# Mutating a minibinder against an MmcB-related DNA repair protein

The target was DNA repair protein MmcB-related protein, from Pseudomonadota.

Target sequence: MPSADSLLNPPPTRPDITRAVCRGAGRHLRQRGYAVVKEMTFANGRRGDIVALSPAGELLVVEVKSGIEDYRVDGKWPDYRDYCDGFLFAVAPEFPREVLPGDVGLIVADAYGGEMLREPPRHPLSPARRKALTIAFAKLAAGRLALLDDPDI

Starting binder sequence: GKTLAEEGLEIILERSRKTRAYMTEEEVLKFFRFLVRNFRKALREYFARALREGEGSPEELLRRYIETLRRVEELSAELYERLRREYIEYARQ

Predicted structure:
Amino acid sequence: MPSADSLLNPPPTRPDITRAVCRGAGRHLRQRGYAVVKEMTFANGRRGDIVALSPAGELLVVEVKSGIEDYRVDGKWPDYRDYCDGFLFAVAPEFPREVLPGDVGLIVADAYGGEMLREPPRHPLSPARRKALTIAFAKLAAGRLALLDDPDI
Amino acid sequence: GKTLAEEGLEIILERSRKTRAYMTEEEVLKFFRFLVRNFRKALREYFARALREGEGSPEELLRRYIETLRRVEELSAELYERLRREYIEYARQ
Repeated sequence: MPSADSLLNPPPTRPDITRAVCRGAGRHLRQRGYAVVKEMTFANGRRGDIVALSPAGELLVVEVKSGIEDYRVDGKWPDYRDYCDGFLFAVAPEFPREVLPGDVGLIVADAYGGEMLREPPRHPLSPARRKALTIAFAKLAAGRLALLDDPDI
Repeated sequence: GKTLAEEGLEIILERSRKTRAYMTEEEVLKFFRFLVRNFRKALREYFARALREGEGSPEELLRRYIETLRRVEELSAELYERLRREYIEYARQ
């Protein structure tokens, strides 16, 4: 019989923390009705960890932080605000959330799922940028699907 | 001794209590619910694996699983309200 602690805290391998948070955050966003892609590159060259598109055309960018050092060395995360309607961090349950800014959204996630603890403030995209980003999202998703259906191309 | 459900909910409650210092009431309660929900998923995966690997009779495993989930539901409802009341008192300090 496993201990409750082992069920709540399975031992992670080091790359598994980021992967688990991405998986759980992605699951949560899909449960909320968003389409989700990972590692989408924007015109400024930055790559968002998770990008979510709602049925109404709302775009969210989620950046995964695996630890305090990961957050502290990233001085450029505010640049993502120009490429989404709302910005969030996603972190594991053990992350010291008090170091994160309070004026962005927050998802907590592990391998089993996620929860949006704080809704992001909204900063609407211009109509032109929304169109461009929605097209880029669709092209990225379609390209990845094509590789799954026909990996030899 | 304590059951698996009781041990799990004690850990979950304590983790949620720690967040009161920097989270709003709504955020603390959402975090509590997140931990409970994921504990239920972890329990499901454990019992599903135990069944596949023949670690007991299917009937006994199912009975233990259902009983554990029922106890988790009962405790989580009680502890959610306790956590909410405790937050109100904590915030007045």

All structures and binding outcomes described here were computed, and none was measured in an experiment.

1. E27D/F34M was predicted to diminish binding relative to the starting design. Both positions lay in the binder's second helix. E27 had formed a salt bridge with target R118, whereas the shorter aspartate only grazed target L117. Methionine at 34 kept the contacts with target V108, G114 and E115 but gave up those the ring had made with target P93 and A109. Either loss could have mattered, and the variant did not separate them.

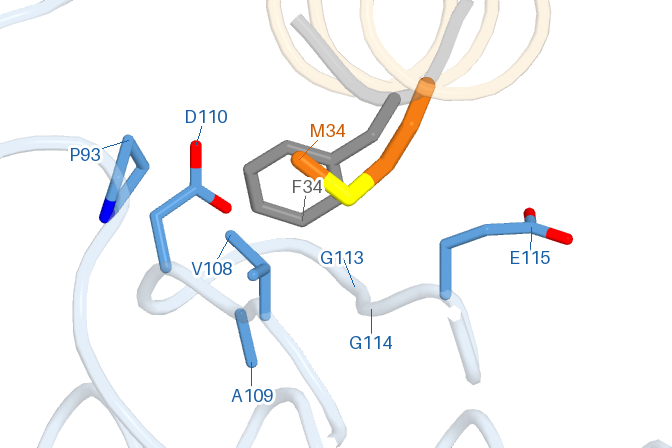
F34M beside target P93, V108, A109, G114 and E115, with the old side chain in gray, the new one in orange and target residues in blue. The close-ups each come from a single predicted structure, whose polar contacts are dashed; the description keeps to bonds found in a majority of the models.

2. K30E, on its own, was predicted to diminish binding sharply. The lysine, in helix 2, had rested against target L117, and with glutamate there the binder could not be placed reliably. Glutamate offers less aliphatic chain to a leucine, and its negative charge may have been unwelcome near target E115, though both explanations were inferences from the starting structure.

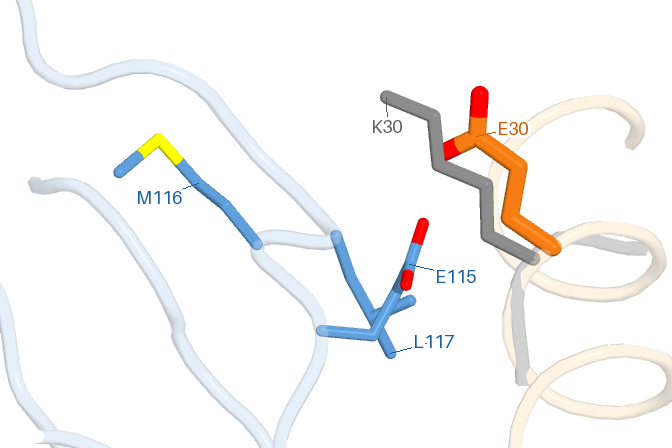
K30E with target E115, M116 and L117.

3. The pair F31M/R64Y diminished predicted binding. In helix 2, F31 had lain against target P93, R97, V108 and L117. Methionine no longer reached the last of these, and the binder's neighboring F34 lost target P93. In helix 3, tyrosine at 64 touched target M1 as arginine had. Losing a broad, rigid ring from a largely nonpolar patch seemed the likelier cause, although neither mutation was tried alone.

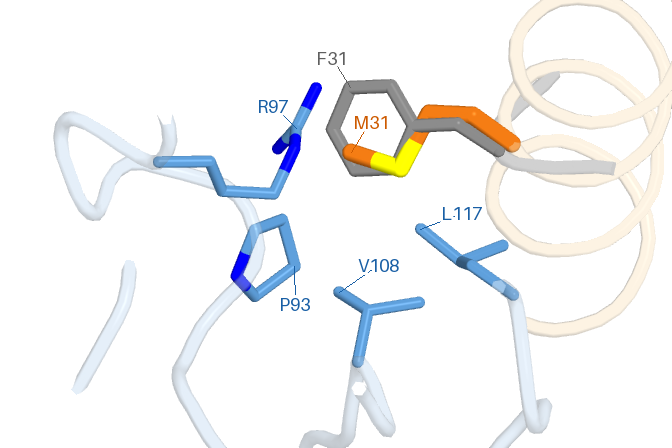
F31M among target P93, R97, V108 and L117.

4. F34Y was also predicted to diminish binding. Tyrosine retained all of the phenylalanine's packing and added hydrogen bonds to the side chain and backbone of target D110, so the contacts did not explain the result. One possibility was that stripping water from the hydroxyl cost more than the new bonds returned.

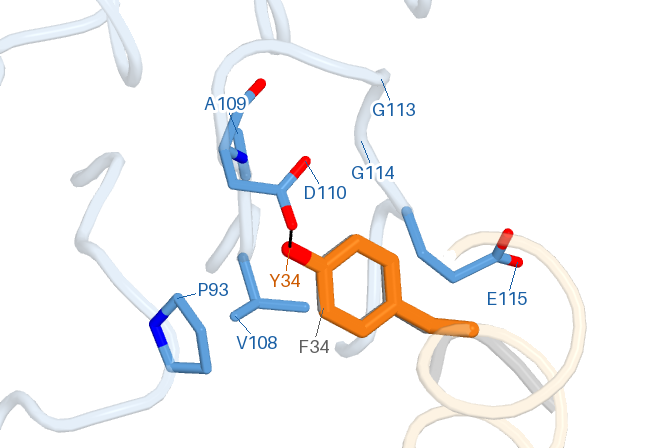
F34Y with target P93, V108, A109, D110 and E115.

5. With I11Q/K41L, predicted binding stayed about the same, and the starting design remained the best so far. I11, in helix 1, had packed against target A4, D5 and L8, of which glutamine kept only L8. In helix 2, leucine at 41 still leaned on target Y112 but could not make the lysine's hydrogen bond to its backbone. The lost contacts appeared dispensable, unless the two mutations had offsetting effects.

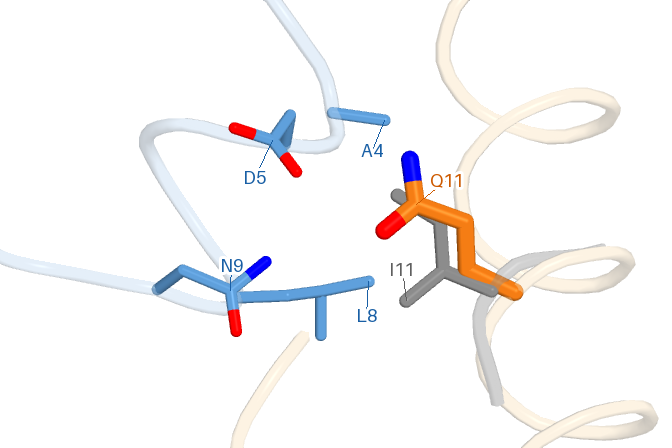
I11Q near target A4, D5, L8 and N9.

6. L4F/R15Y/E27M/L43M was predicted to diminish binding greatly, and it yielded no trustworthy model of the complex. In helix 1, L4 had covered target S3, A4 and L7, and R15 had hydrogen-bonded to target N9. In helix 2, E27 had paired with target R118 and L43 had touched target L7. The variant added bulk against the target's N-terminal segment and removed two charged side chains at once, so no single mutation could be blamed.

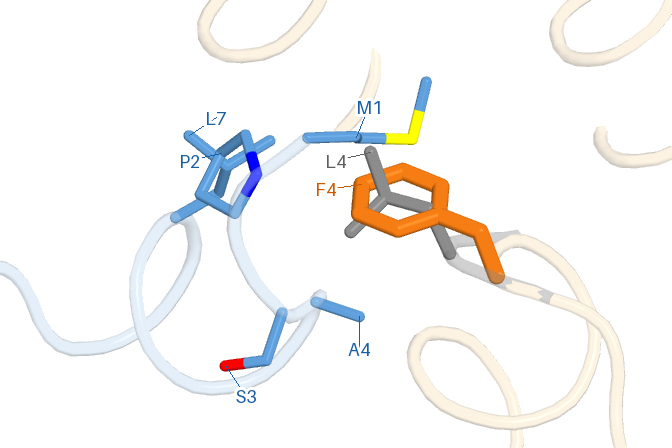
L4F beside target M1, P2, S3, A4 and L7.

7. E45P/R64E left predicted binding essentially unchanged and was not kept. E45, in helix 2, had packed against target Y112, which proline only brushed. Glutamate at 64 had no stable contact with target M1, although the binder's Y46 now reached that residue. Proline usually strains a helix, so its apparent tolerance suggested that this stretch had some give.

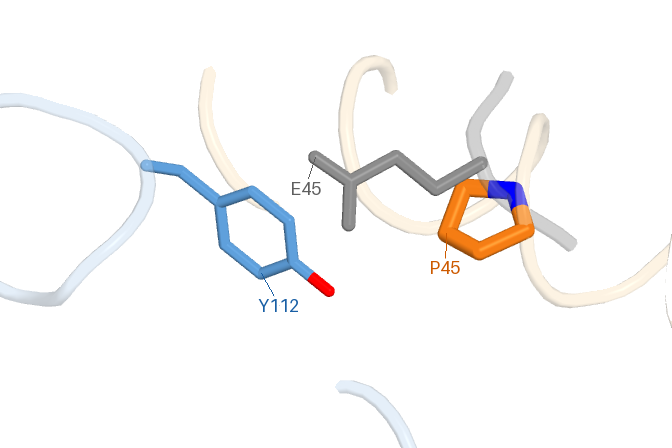
E45P next to target Y112.

8. F34M/F39Y/K41L/R64E was predicted to boost binding, and all four mutations were carried forward. Y39, in helix 2, met target A4, L7 and L8 as phenylalanine had. M34 again released target P93 and A109, but this time the binder's L35 took up P93. L41 stayed on target Y112 without the backbone hydrogen bond, and E64 scarcely reached target M1. In helix 1, E7 and R15 gained hydrogen bonds to the backbone of target A4 and L8, respectively, while binder A42 and L43 came away from target L7. The pattern suggested a small resettling of both helices. Only F39Y had not appeared before, but the others had been tried with different partners, so the credit belonged to the combination.

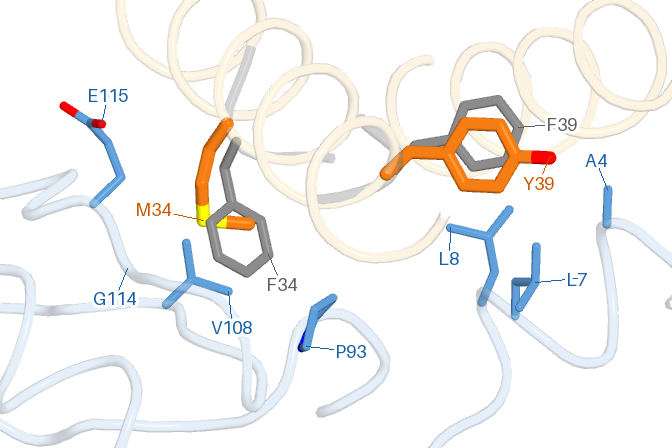
F34M and F39Y with target A4, L7, L8, P93, V108, G114 and E115.

9. Made on this new background, E27Y/F47L diminished predicted binding. Both helix 2 residues had by now been making only marginal contact. Y27 packed against target R97 and L117 and hydrogen-bonded to the arginine, while L47 lost the phenylalanine's light touch on target M1. Binder E45 traded a hydrogen bond to target Y112 for a salt bridge with target R27, and binder E7 lost its bond to the backbone of target A4. These more distant changes may have outweighed what the tyrosine gained.

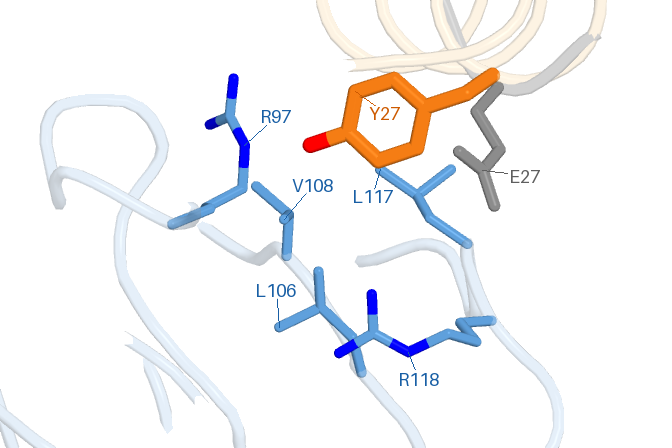
E27Y among target R97, L106, V108, L117 and R118.

10. Y22H/E45D was predicted to boost binding and became the best design so far. In helix 1, histidine at 22 kept the tyrosine's contact with target E98 but left target R97, which now hydrogen-bonded to binder T19. Binder E27 also settled against target L117. D45 preserved both the packing and the hydrogen bond with target Y112. A smaller ring may have made room around the target arginine, and a shorter acid may have held the target tyrosine with less loss of freedom, but the two effects were not separated.

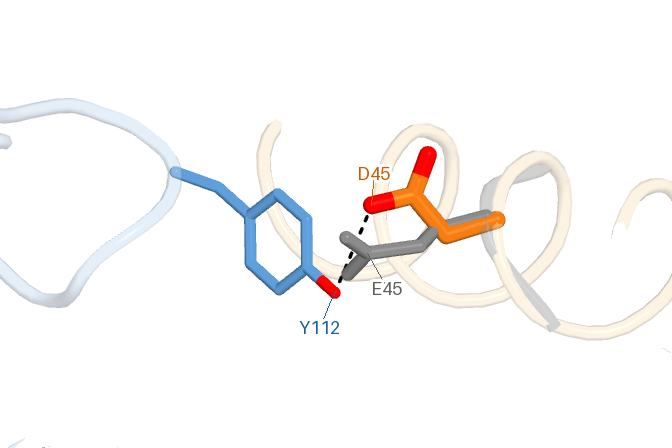
E45D next to target Y112.

11. T19H made no appreciable difference to predicted binding, and threonine was retained. Its hydrogen bond from helix 1 to target R97 gave way to glancing histidine contacts along target F95, P96, R97 and E98. That bond therefore seemed to contribute little, or about as much as the loose contacts that replaced it.

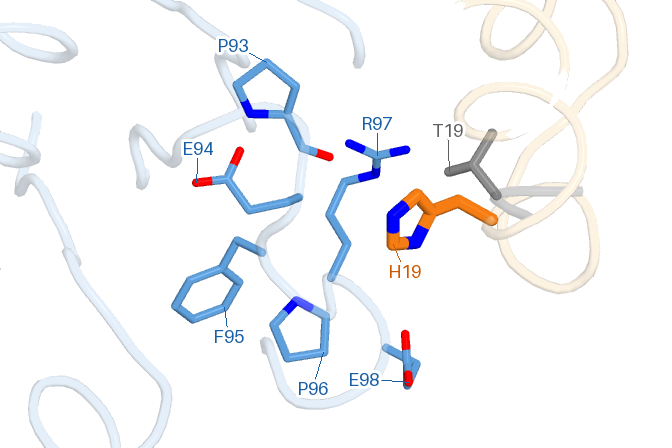
T19H alongside the target stretch from P93 to E98.

12. I11Q/R15I, both in helix 1, was predicted to diminish binding. Q11 kept target D5 and L8 but lost target A4. Isoleucine at 15 could not replace the arginine's hydrogen bond to target N9 and merely skimmed target E94, and binder F31 lost touch with target R97. Since I11Q had been tolerated in variant 5, the loss of arginine was the stronger suspect, although the background differed.

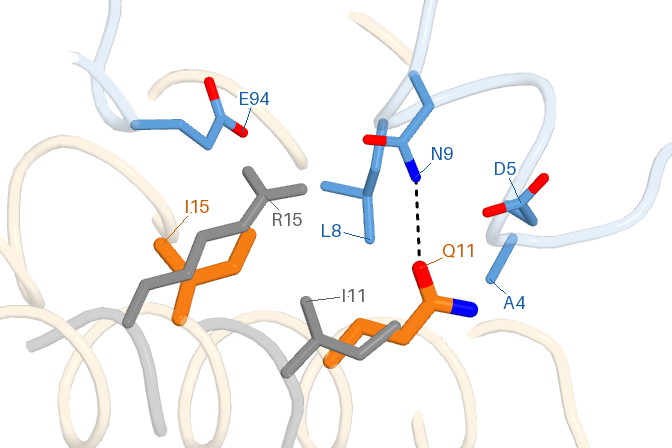
I11Q and R15I with target A4, D5, L8, N9 and E94.

13. L41F/D45E diminished predicted binding by a large margin. Both new side chains still packed against target Y112, but the longer acid formed salt bridges with target R23 and R27 in place of the hydrogen bond to the tyrosine. Earlier in helix 2, binder E27 and F31 both lost target L117. The bulkier ring or the redirected acid may have shifted the helix. As in variant 9, new charge pairing from position 45 accompanied a poorer prediction.

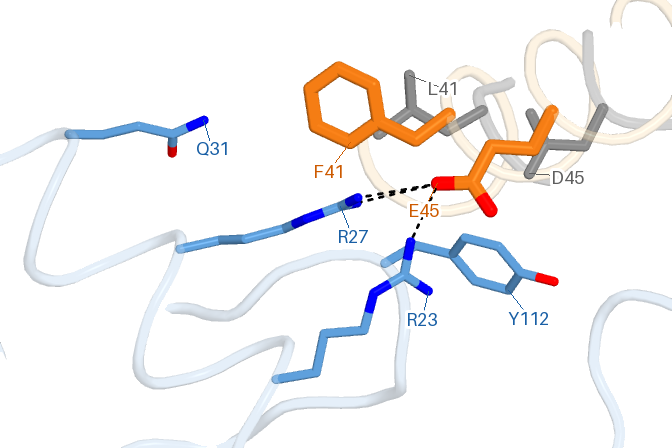
D45E and L41F with target R23, R27, Q31 and Y112.

14. Four helix 1 mutations, L4S/I12W/T19A/H22N, were together predicted to diminish binding. Serine gave up the leucine's packing against target S3 and A4, and tryptophan lay on target Y112, whereas I12 had met target L8. A19 touched target E94 with no hydrogen bond to target R97, and N22 hardly reached target E98. Binder E7 and I11 also lost target A4. New polar contacts from binder E27 to target R97 and binder E64 to target M1 apparently did not make up for the looser fit on the target's N-terminal helix.

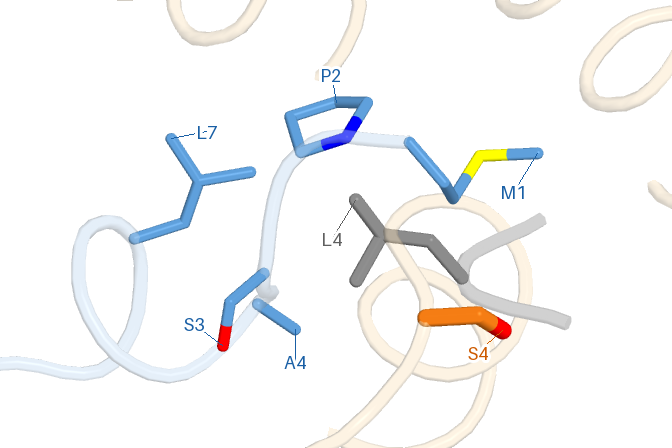
L4S beside target M1, P2, S3, A4 and L7.

15. The single mutation M23D was predicted to boost binding and was carried forward. From the loop between the binder's first two helices, methionine had simply packed against target R97, whereas aspartate formed a salt bridge with it. Binder T19 lost its hydrogen bond to that arginine and binder F31 lost target L117, yet the balance was favorable. A complementary charge for target R97 was the natural explanation.

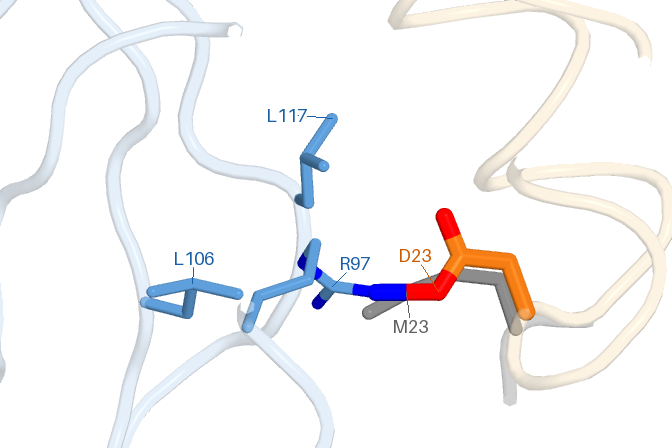
M23D with target R97, L106 and L117.

16. Predicted binding held roughly steady with I11E, which was not adopted. Glutamate kept target L8 but released target A4 and D5. Binder E7 lost its hydrogen bond to the backbone of target A4, while binder A42 gained target L7. Together with variant 5, this suggested that position 11 could accept a polar side chain long enough to reach target L8.

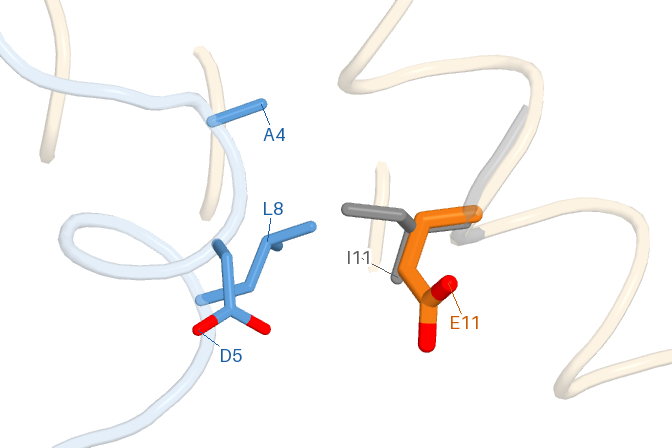
I11E near target A4, D5 and L8.

17. D23G/N38R was predicted to diminish binding severely, and no dependable binding arrangement emerged. Glycine removed the salt bridge to target R97 and probably loosened the loop. N38, in helix 2, had fitted against target D110, Y112 and G113, hydrogen-bonding to the aspartate and to the glycine's backbone. Arginine may have been too long for that niche despite its suitable charge, but its share of the damage could not be isolated.

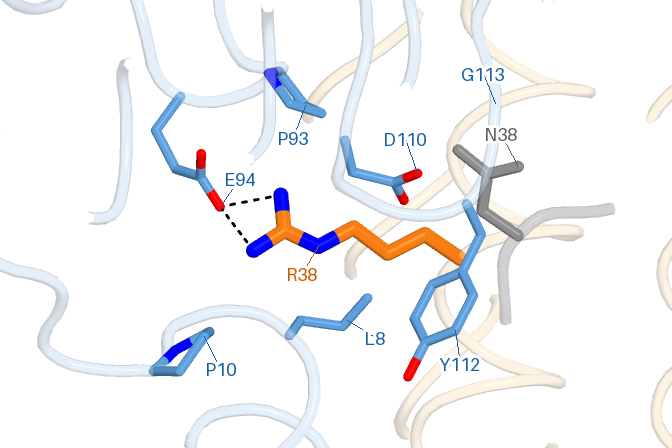
N38R with target L8, P93, D110, Y112 and G113.

The best design overall was variant 15, which carried Y22H/M23D/F34M/F39Y/K41L/E45D/R64E. It was predicted to bind far better than the starting design, and its interface was modelled with confidence.

Final binder sequence: GKTLAEEGLEIILERSRKTRAHDTEEEVLKFFRMLVRNYRLALRDYFARALREGEGSPEELLREYIETLRRVEELSAELYERLRREYIEYARQ

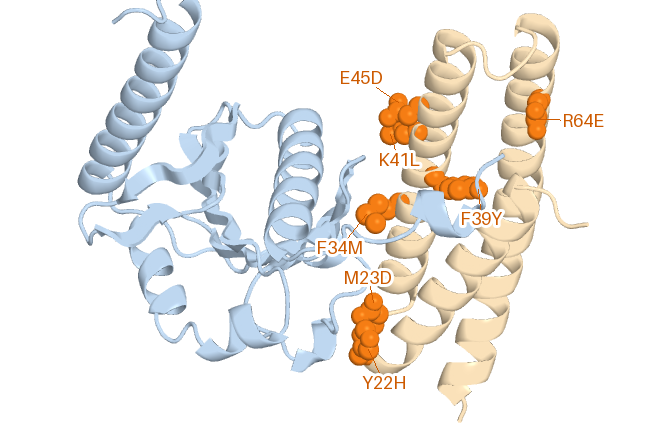
The whole final complex, with the target in pale blue, the binder in pale orange and side chains that differ from the start as orange spheres.

The predictions favored a binder whose second helix laid mostly nonpolar side chains across target P93 and the stretch from target V108 to L117. This meant phenylalanine at 31, leucine at 35 and, within the combination that was kept, methionine at 34. Around them, binder K30 rested on target L117, binder R37 paired with target E115, and the compact N38 hydrogen-bonded to target D110 and G113. Binder L41, A42 and D45 gathered around target Y112. The clearest single gain came from aspartate at binder position 23, facing target R97, with binder H22 alongside on target E98.

At the target's N-terminal helix, the favored design covered target A4, L7 and L8 with binder L4, I11, I12 and Y39, while binder E7 and R15 supplied hydrogen bonds to the backbone. Binder positions 11 and 64 appeared relatively forgiving.

The predictions argued most directly against glutamate at 30 and tyrosine at 34. With less certainty, because the mutations came in groups, they disfavored replacing binder L4, R15, E27, F31 or N38, or enlarging positions 41 and 45 together. Extra hydrogen bonds and salt bridges did not reliably boost predicted binding, so each was best judged alongside what happened to the rest of the interface.